Case study: a minibinder against the chemotaxis protein CheW

The surface covered here lies mostly on strands of CheW, with a few loop residues and one helix residue at its margins. It is a mixed surface, with nonpolar side chains set among acidic and basic ones. The target is CheW from Sphaerotilaceae, an adaptor that links chemoreceptors to the kinase CheA in bacterial chemotaxis. The binder is a minibinder of 90 residues. All structures and outcomes described here were computed from models of the interface; none was measured in an experiment.

Target sequence: MTALSILENRAVASAAPPEVLTSTLGGQEYGIDILAVQEIRRYEAPTRIANAASHLLGIVNLRGVIVPIVDLRRSMGLPAEHGASTVTVIVNVGARTVGLVVDEVSDVVTLDPEQIQPRPSLGNGASADFIVGFATVAGAEGPRMLLLLDLEALLRDF
Starting binder sequence: GKLTVYAREIRPDTDEGDQPAYVLRITFVEDGREVTRSSLARNRAEVDSYEQLQALLSRFAPRVVISDRNIDFDALLSGEVVEVDPYVRQ

Backbone model:
Amino acid sequence: MTALSILENRAVASAAPPEVLTSTLGGQEYGIDILAVQEIRRYEAPTRIANAASHLLGIVNLRGVIVPIVDLRRSMGLPAEHGASTVTVIVNVGARTVGLVVDEVSDVVTLDPEQIQPRPSLGNGASADFIVGFATVAGAEGPRMLLLLDLEALLRDF
Amino acid sequence: GKLTVYAREIRPDTDEGDQPAYVLRITFVEDGREVTRSSLARNRAEVDSYEQLQALLSRFAPRVVISDRNIDFDALLSGEVVEVDPYVRQ
């Protein structure tokens, strides 16, 4: 490894979030930048908006602020499904506050640079556009993979 | 070496009366290097006693054992960094 290669690896690692909230959609684990997370709430059906995009479930009034609620299952091309473990993760990205509905949240993990690899390019259309990379982390049942969400890309239209 | 513990509050759902969640971060020295590990406490009760903190550590930092039972949890959960000294590696 040359000094230039080491610097390039550090630059790639510094572009990924150092800590992520682990969430589940359809059995697949996702990482949400914990610095963006403002609040974790029990899921309650939001107020629906006529003519809204299909992945926009509606809005909630969060202490006087109207917050759009996005169904990440629909954003990732999965069937809409809500259950007892469903939560809404309130995130701030730039000046925007948005709620993300996920099947479950479980933990926060710290990512080392060596765990992070670049975005997959295997033809996953729109859902691949919302992934900044993936990480392999230790788990009780062996290594597990997290797909790291690109919140800026995911929330571009809000 | 010393172990530091820090908890960052995530705002509660005040409409439901829920308690805040916390991102728990520990920093300690392992093999001459500073190591940081993090976990989620879903509410105050998951991190507001020695037994709860130690149970949480067993999941994400299983070799870290806190031997100091005199921990200021009010300080911790208000966002202060708390030093716990000594600790024992299993």

On the target, I34, V37, I40 and V108 offer nonpolar contact. E19, E39, D107 and D112 are acidic, while R41, R42 and R63 are basic. Exposed strand backbone adds places for hydrogen bonds. The starting binder had no reliably predicted placement on this surface, so its contacts could not be read. Each round altered the best design so far, called the reference.

Round 1 combined T14S, in a loop of the binder, with R25H, on its second strand. The pair was disfavored by the calculation, and the reference stayed as it was. Neither version had a dependable pose, so no contact explains the result. Histidine usually carries less positive charge than arginine, which may have mattered, but the two changes were not separated.

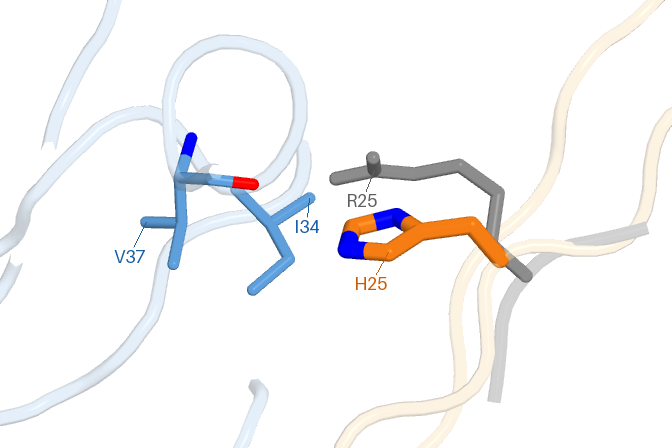
Close-up of R25H, with the old side chain in gray, the new one in orange and target residues I34 and V37 in blue. Each close-up shows one of several predicted models, with close polar atoms joined by dashes; the text counts only contacts that most of the models share.

Round 2 paired R8E, on the binder's first strand, with R25F. The double variant was a poorer predicted binder and was set aside. The first change reverses a charge and the second replaces a charge with an aromatic ring. Lost positive charge is a possible reason, though the model gave no trustworthy contacts before or after.

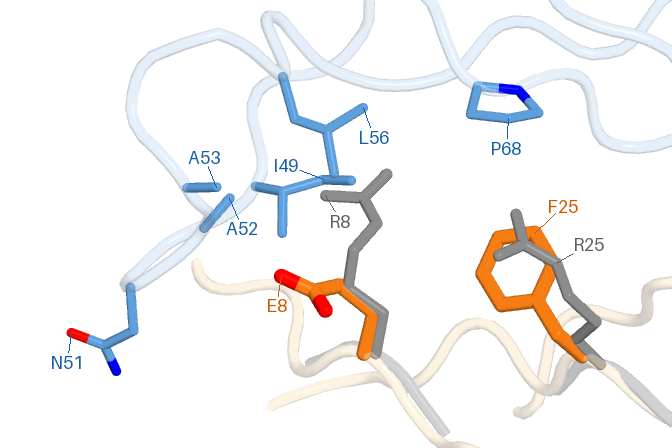
Close-up of R8E and R25F, with target residues I49, N51, A52, A53, L56 and P68 drawn.

Round 3 tested R25N alone. Computed binding went down, and arginine was kept. Asparagine is shorter than arginine and uncharged, so position 25 seems to need more than polarity. That is an inference, since the placement was still uncertain.

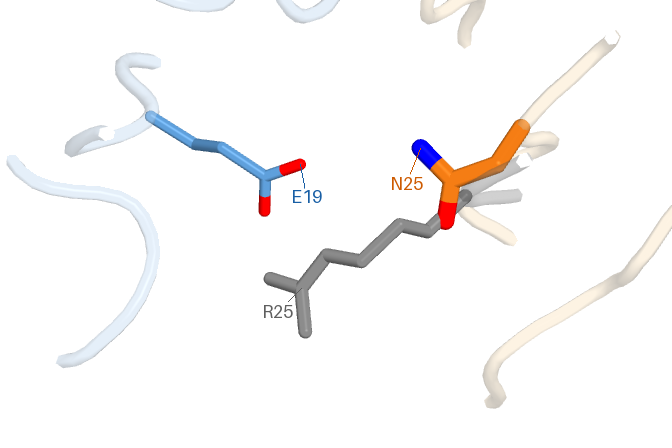
Close-up of R25N, with target residue E19 drawn.

Round 4 made R11Y on the first strand. It was expected to reduce affinity and was not carried forward. Tyrosine is large and can form hydrogen bonds, but it lacks arginine's positive charge, a plausible cost near a surface with acidic residues. No confident contacts were available to test that idea.

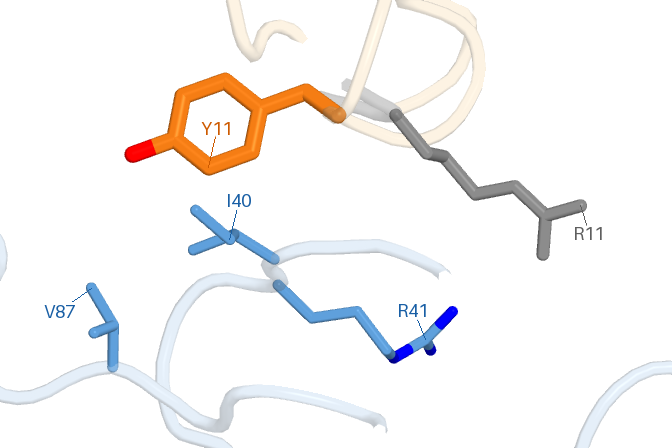
Close-up of R11Y, with target residues I40, R41 and V87 drawn.

Round 5 turned to the third strand with S39N. The calculation disfavored this change too, and S39 remained. Asparagine is bulkier than serine while staying polar and neutral, so size may be the issue. Again, the uncertain pose leaves the cause open.

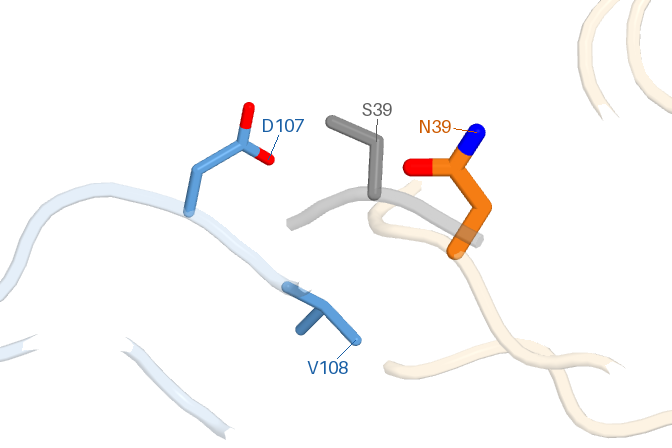
Close-up of S39N, with target residues D107 and V108 drawn.

Round 6 introduced P12M on the first strand. It was a far better predicted binder and became the new reference. The old P12 had no readable contacts; M12 rested against the target's I40. A flexible, nonpolar methionine suits a nonpolar isoleucine, which probably accounts for part of the gain. The rest of the interface could now be read as well.

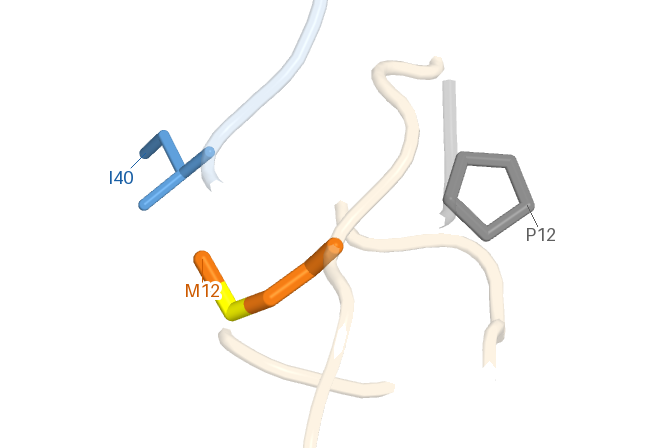
Close-up of P12M, with target residue I40 drawn.

Round 7 made L40A on the third strand. Computed binding fell sharply, and L40 was retained. In the reference, the backbone of L40 hydrogen-bonded to the target's D107 and its side chain lay against V108. A40 still touched V108, but the bond to D107 was gone. Binder R42 also lost its side-chain hydrogen bonds to the backbone of V105 and S106, and I10 moved from I40 to V37 and E39. Alanine's small side chain probably filled the space beside V108 less well.

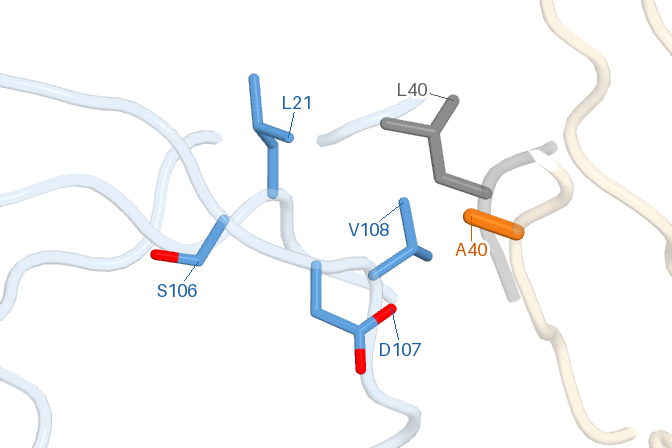
Close-up of L40A, with target residues L21, S106, D107 and V108 drawn.

Round 8 returned to position 25 with R25Y. It was a poorer predicted binder, so the reference did not change. R25 had formed a salt bridge with the target's E19; Y25 only lay against that residue. Elsewhere, I10 lost its contact with I40, R11 its backbone pairing with Q38, and S38 its hydrogen bond to E19. The likeliest reason is that neutral tyrosine cannot replace the charge pairing with E19.

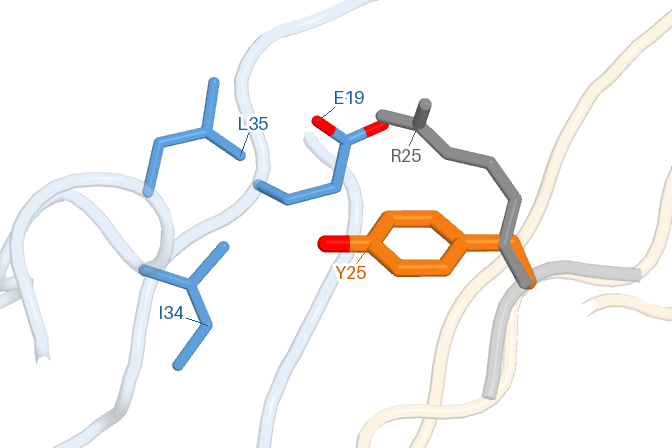
Close-up of R25Y, with target residues E19, I34 and L35 drawn.

Round 9 combined R8V and R11Y, both on the first strand. The calculation strongly disfavored the pair, and both arginines stayed. The R8 side chain had hydrogen-bonded to the backbone of I34 and V37. R11 had paired through its backbone with Q38 and I40, formed a salt bridge with E39 and lain against E39 and R63, despite sharing R63's positive charge. The variant had no reliable placement. Losing two positive charges may have hurt, but their separate shares are unknown.

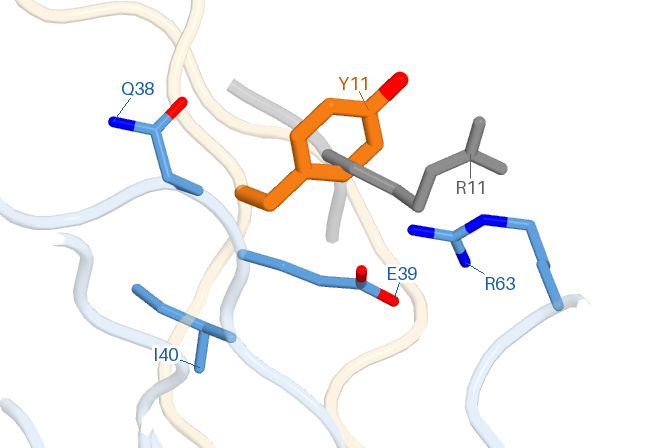
Close-up of R11Y, laid onto the earlier design's pose, with target residues Q38, E39, I40 and R63 drawn.

Round 10 joined T14Y in the loop to S38Q on the third strand. The double change was expected to reduce affinity greatly and was dropped. T14 had made a backbone hydrogen bond to the target's R42. S38 had hydrogen-bonded to E19 and lain against it, with a backbone bond to T110. None of this could be confirmed in the variant, whose pose was unreliable. Both new side chains are larger, so crowding is possible, at either site or both.

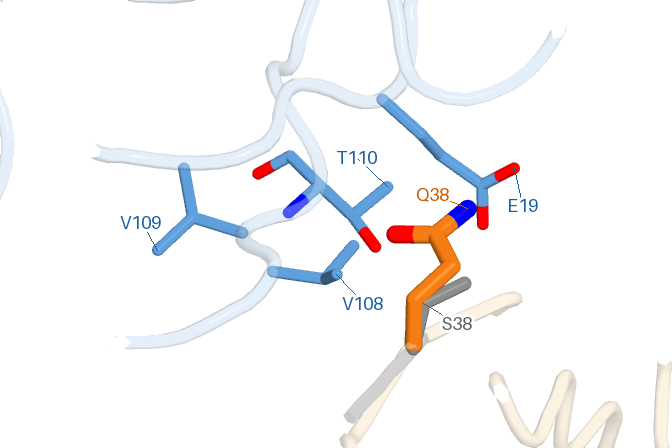
Close-up of S38Q, laid onto the earlier design's pose, with target residues E19, V108, V109 and T110 drawn.

Round 11 tried V81E, in a loop. Computed binding was essentially unchanged, and the change was not adopted. Neither V81 nor E81 had a lasting contact with the target, which fits the flat result. The backbone pairing of R11 with Q38 did disappear, without a noticeable penalty.

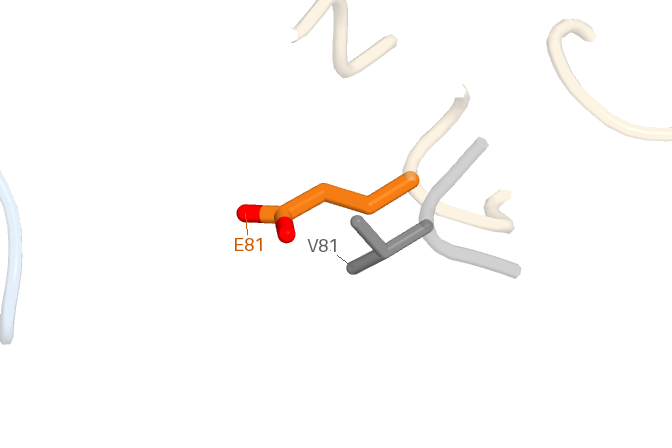
Close-up of V81E, with no target residue near enough to be drawn.

Round 12 made L40H. The variant was disfavored by the calculation, and leucine stayed. The pose shifted: the backbone of residue 40 now bonded to E19 rather than D107, while the side chain still met V108. R8 gained side-chain hydrogen bonds to Q38 and to the backbone of L35, and I10 reached I34. Against that, I10 left I40, V23 left I34, and R25 lost its salt bridge with E19. Histidine is more polar than leucine, probably a poorer match for V108.

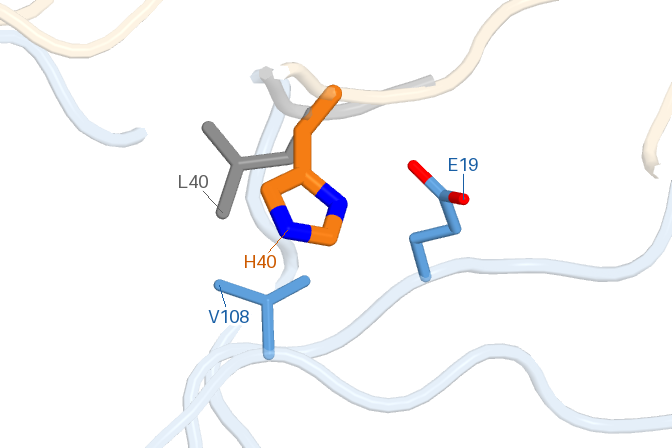
Close-up of L40H, with target residues E19 and V108 drawn.

Round 13 paired T14Y with V23L, on the second strand. Predicted binding was weaker, and neither change was kept. Y14 lay against R42 and V87 but lost the backbone bond to R42. V23 had touched I34 and V108; L23 kept only I34. R8 gained bonds to Q38 and the backbone of L35, and I10 met V37. Losses included the salt bridges D13 to R42 and R37 to D112, and the backbone bond from S38 to T110. The new contacts apparently did not repay those losses, and the two changes cannot be judged apart.

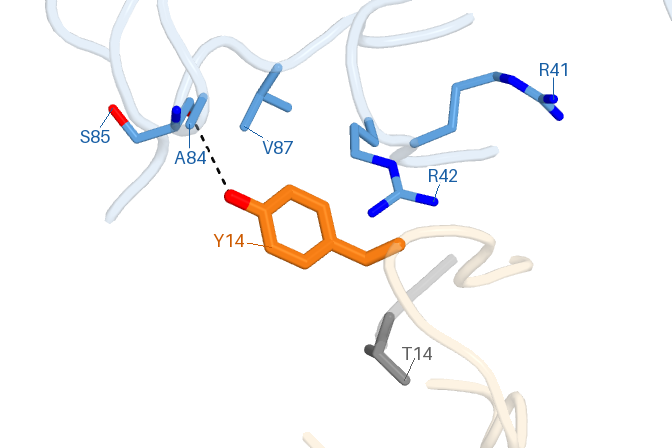
Close-up of T14Y, with target residues R41, R42, A84, S85 and V87 drawn.

Round 14 combined S39D and L40Q, neighbors on the third strand. The pair was a much poorer predicted binder, and the reference stood. S39 had only grazed D107 and V108, whereas D39 hydrogen-bonded to T110. Q40 still met V108 but lost the backbone bond to D107. The pose shifted, with I10 now on V37 and E39 and T14 on I40. R37 lost its salt bridge with D112, and S38 its bonds to E19 and T110. Polar glutamine probably suits V108 less well than leucine, though S39D may share the blame.

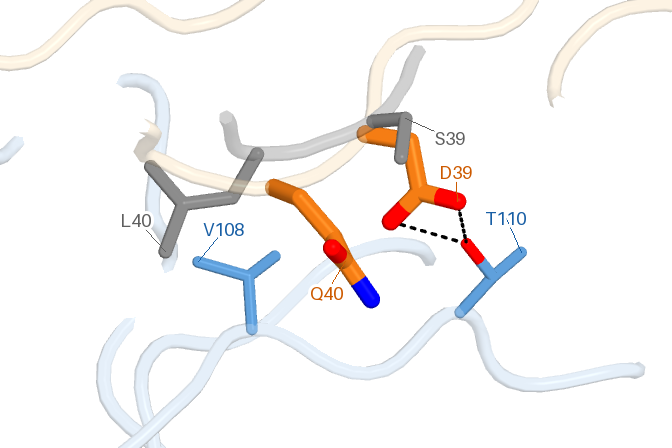
Close-up of L40Q and S39D, with target residues V108 and T110 drawn.

Round 15 made I10L and D13E, both on the first strand. Together they were expected to enhance affinity, and both entered the reference. I10 had met I40; L10 met V37 as well. D13 had formed salt bridges with R41 and R42. E13 kept only the one with R42, but lay against both arginines and added a side-chain hydrogen bond to the backbone of R42. Its own backbone pairing with I40 survived. S38 gained contact with V108 and V109, while R8 lost its bond to the backbone of V37 and R11 its pairing with Q38. Glutamate's extra length may help it reach R42, but the gain belongs to the pair.

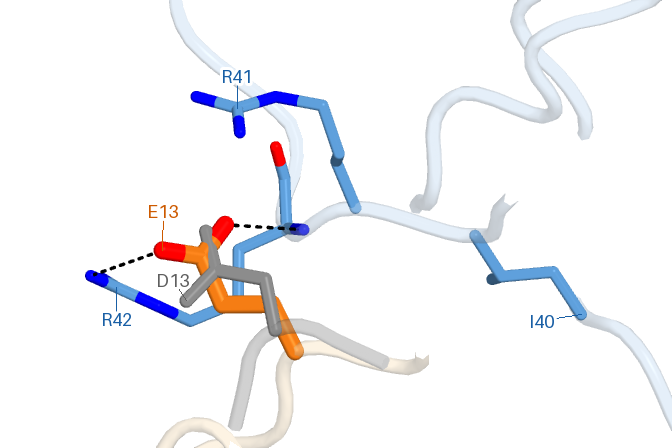
Close-up of D13E, with target residues I40, R41 and R42 drawn.

Round 16 tried E9Q, also on the first strand. The calculation found practically no difference, and E9 was left in place. Neither residue touched the target steadily, so removing this negative charge probably mattered little.

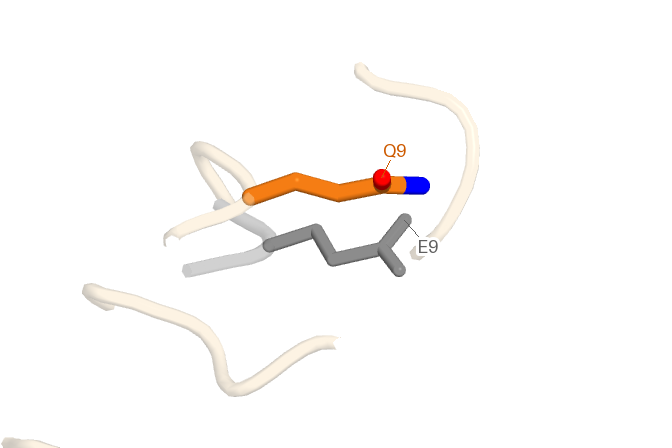
Close-up of E9Q, with no target residue near enough to be drawn.

Round 17 placed two prolines, A41P on the third strand and R69P in a loop. Computed binding dropped steeply, and both were rejected. Neither original residue had a steady contact; P41 just brushed I40, and P69 touched nothing. R8 gained contact with L35 and bonds to the backbone of L35 and V37, but V23 lost V108, and S38 lost V108 and V109. Proline is rigid and lacks a backbone N-H, so it may have disturbed the binder's own fold, at one site or both.

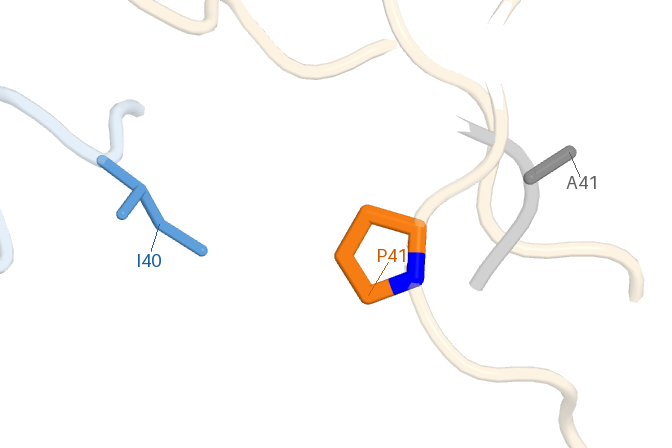
Close-up of A41P, with target residue I40 drawn.

Round 18 combined E13K with R25A. The double variant was a far poorer predicted binder, and the reference was unchanged. E13 had bridged to R42; K13 kept the backbone pairing with I40 and gained one with R42, but put a positive charge close to R41. R25 had bridged to E19, and A25 made no steady contact. Two favorable charge pairings were lost together, a likely reason for the size of the drop, though their shares are unknown.

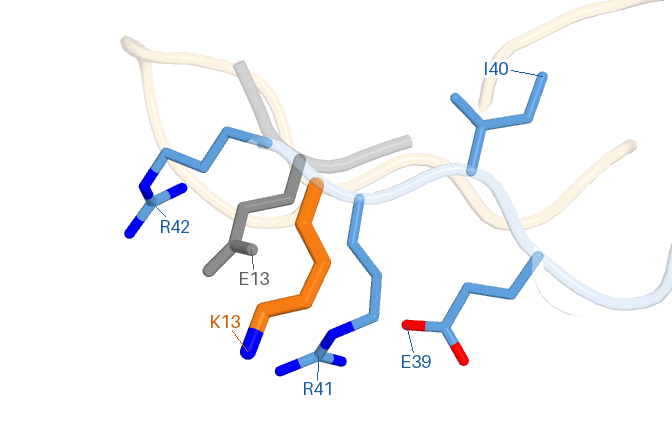
Close-up of E13K, with target residues E39, I40, R41 and R42 drawn.

The best design overall was therefore the one reached in round 15, carrying I10L, P12M and D13E. It was a far better predicted binder than the start, with a confidently modelled interface.

Final binder sequence: GKLTVYARELRMETDEGDQPAYVLRITFVEDGREVTRSSLARNRAEVDSYEQLQALLSRFAPRVVISDRNIDFDALLSGEVVEVDPYVRQ

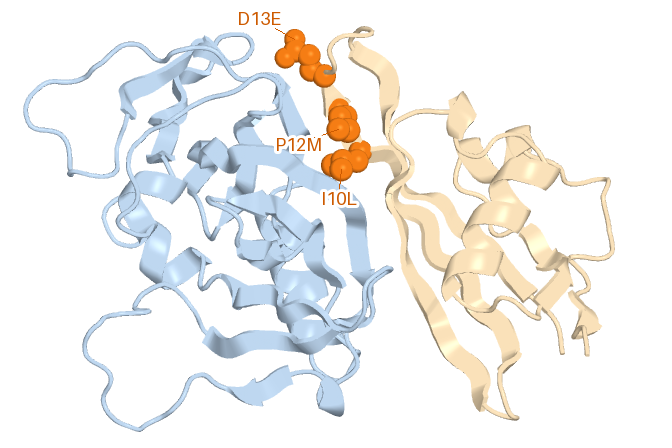
The whole final complex, with the target in pale blue, the binder in pale orange and the side chains that differ from the start as orange spheres.

The predictions favor a binder that matches this surface patch by patch. On the first strand, positions 10 and 12 call for flexible nonpolar side chains against V37 and I40: methionine at 12 was favored on its own, leucine at 10 only together with D13E. Position 13 should be acidic, facing R41 and R42; lysine there did badly, though alongside R25A. Position 11 is best left as arginine, since tyrosine was disfavored even alone.

Position 25 has the clearest demand. It wants arginine to pair with E19, and every substitute fared worse, including asparagine and tyrosine tested singly. Position 40 wants leucine, both nonpolar and large enough to cover V108: alanine and histidine failed alone, and glutamine failed in company. Small serines at 38 and 39 look suitable beside E19, D107 and T110, although only S39N was tested by itself. V23 fits against I34 and V108, but its one replacement came with T14Y.

R37 facing D112, R59 facing D107, and R42 bonding to the backbone of V105 and S106 also support the modelled interface, but were never varied. What to avoid is losing positive charge opposite E19, placing it beside R41 and R42, or trimming the nonpolar contact with V108. Prolines at 41 and 69 are also best avoided together. Positions 9 and 81, away from the contacts, tolerated the single changes tried and offer little to gain.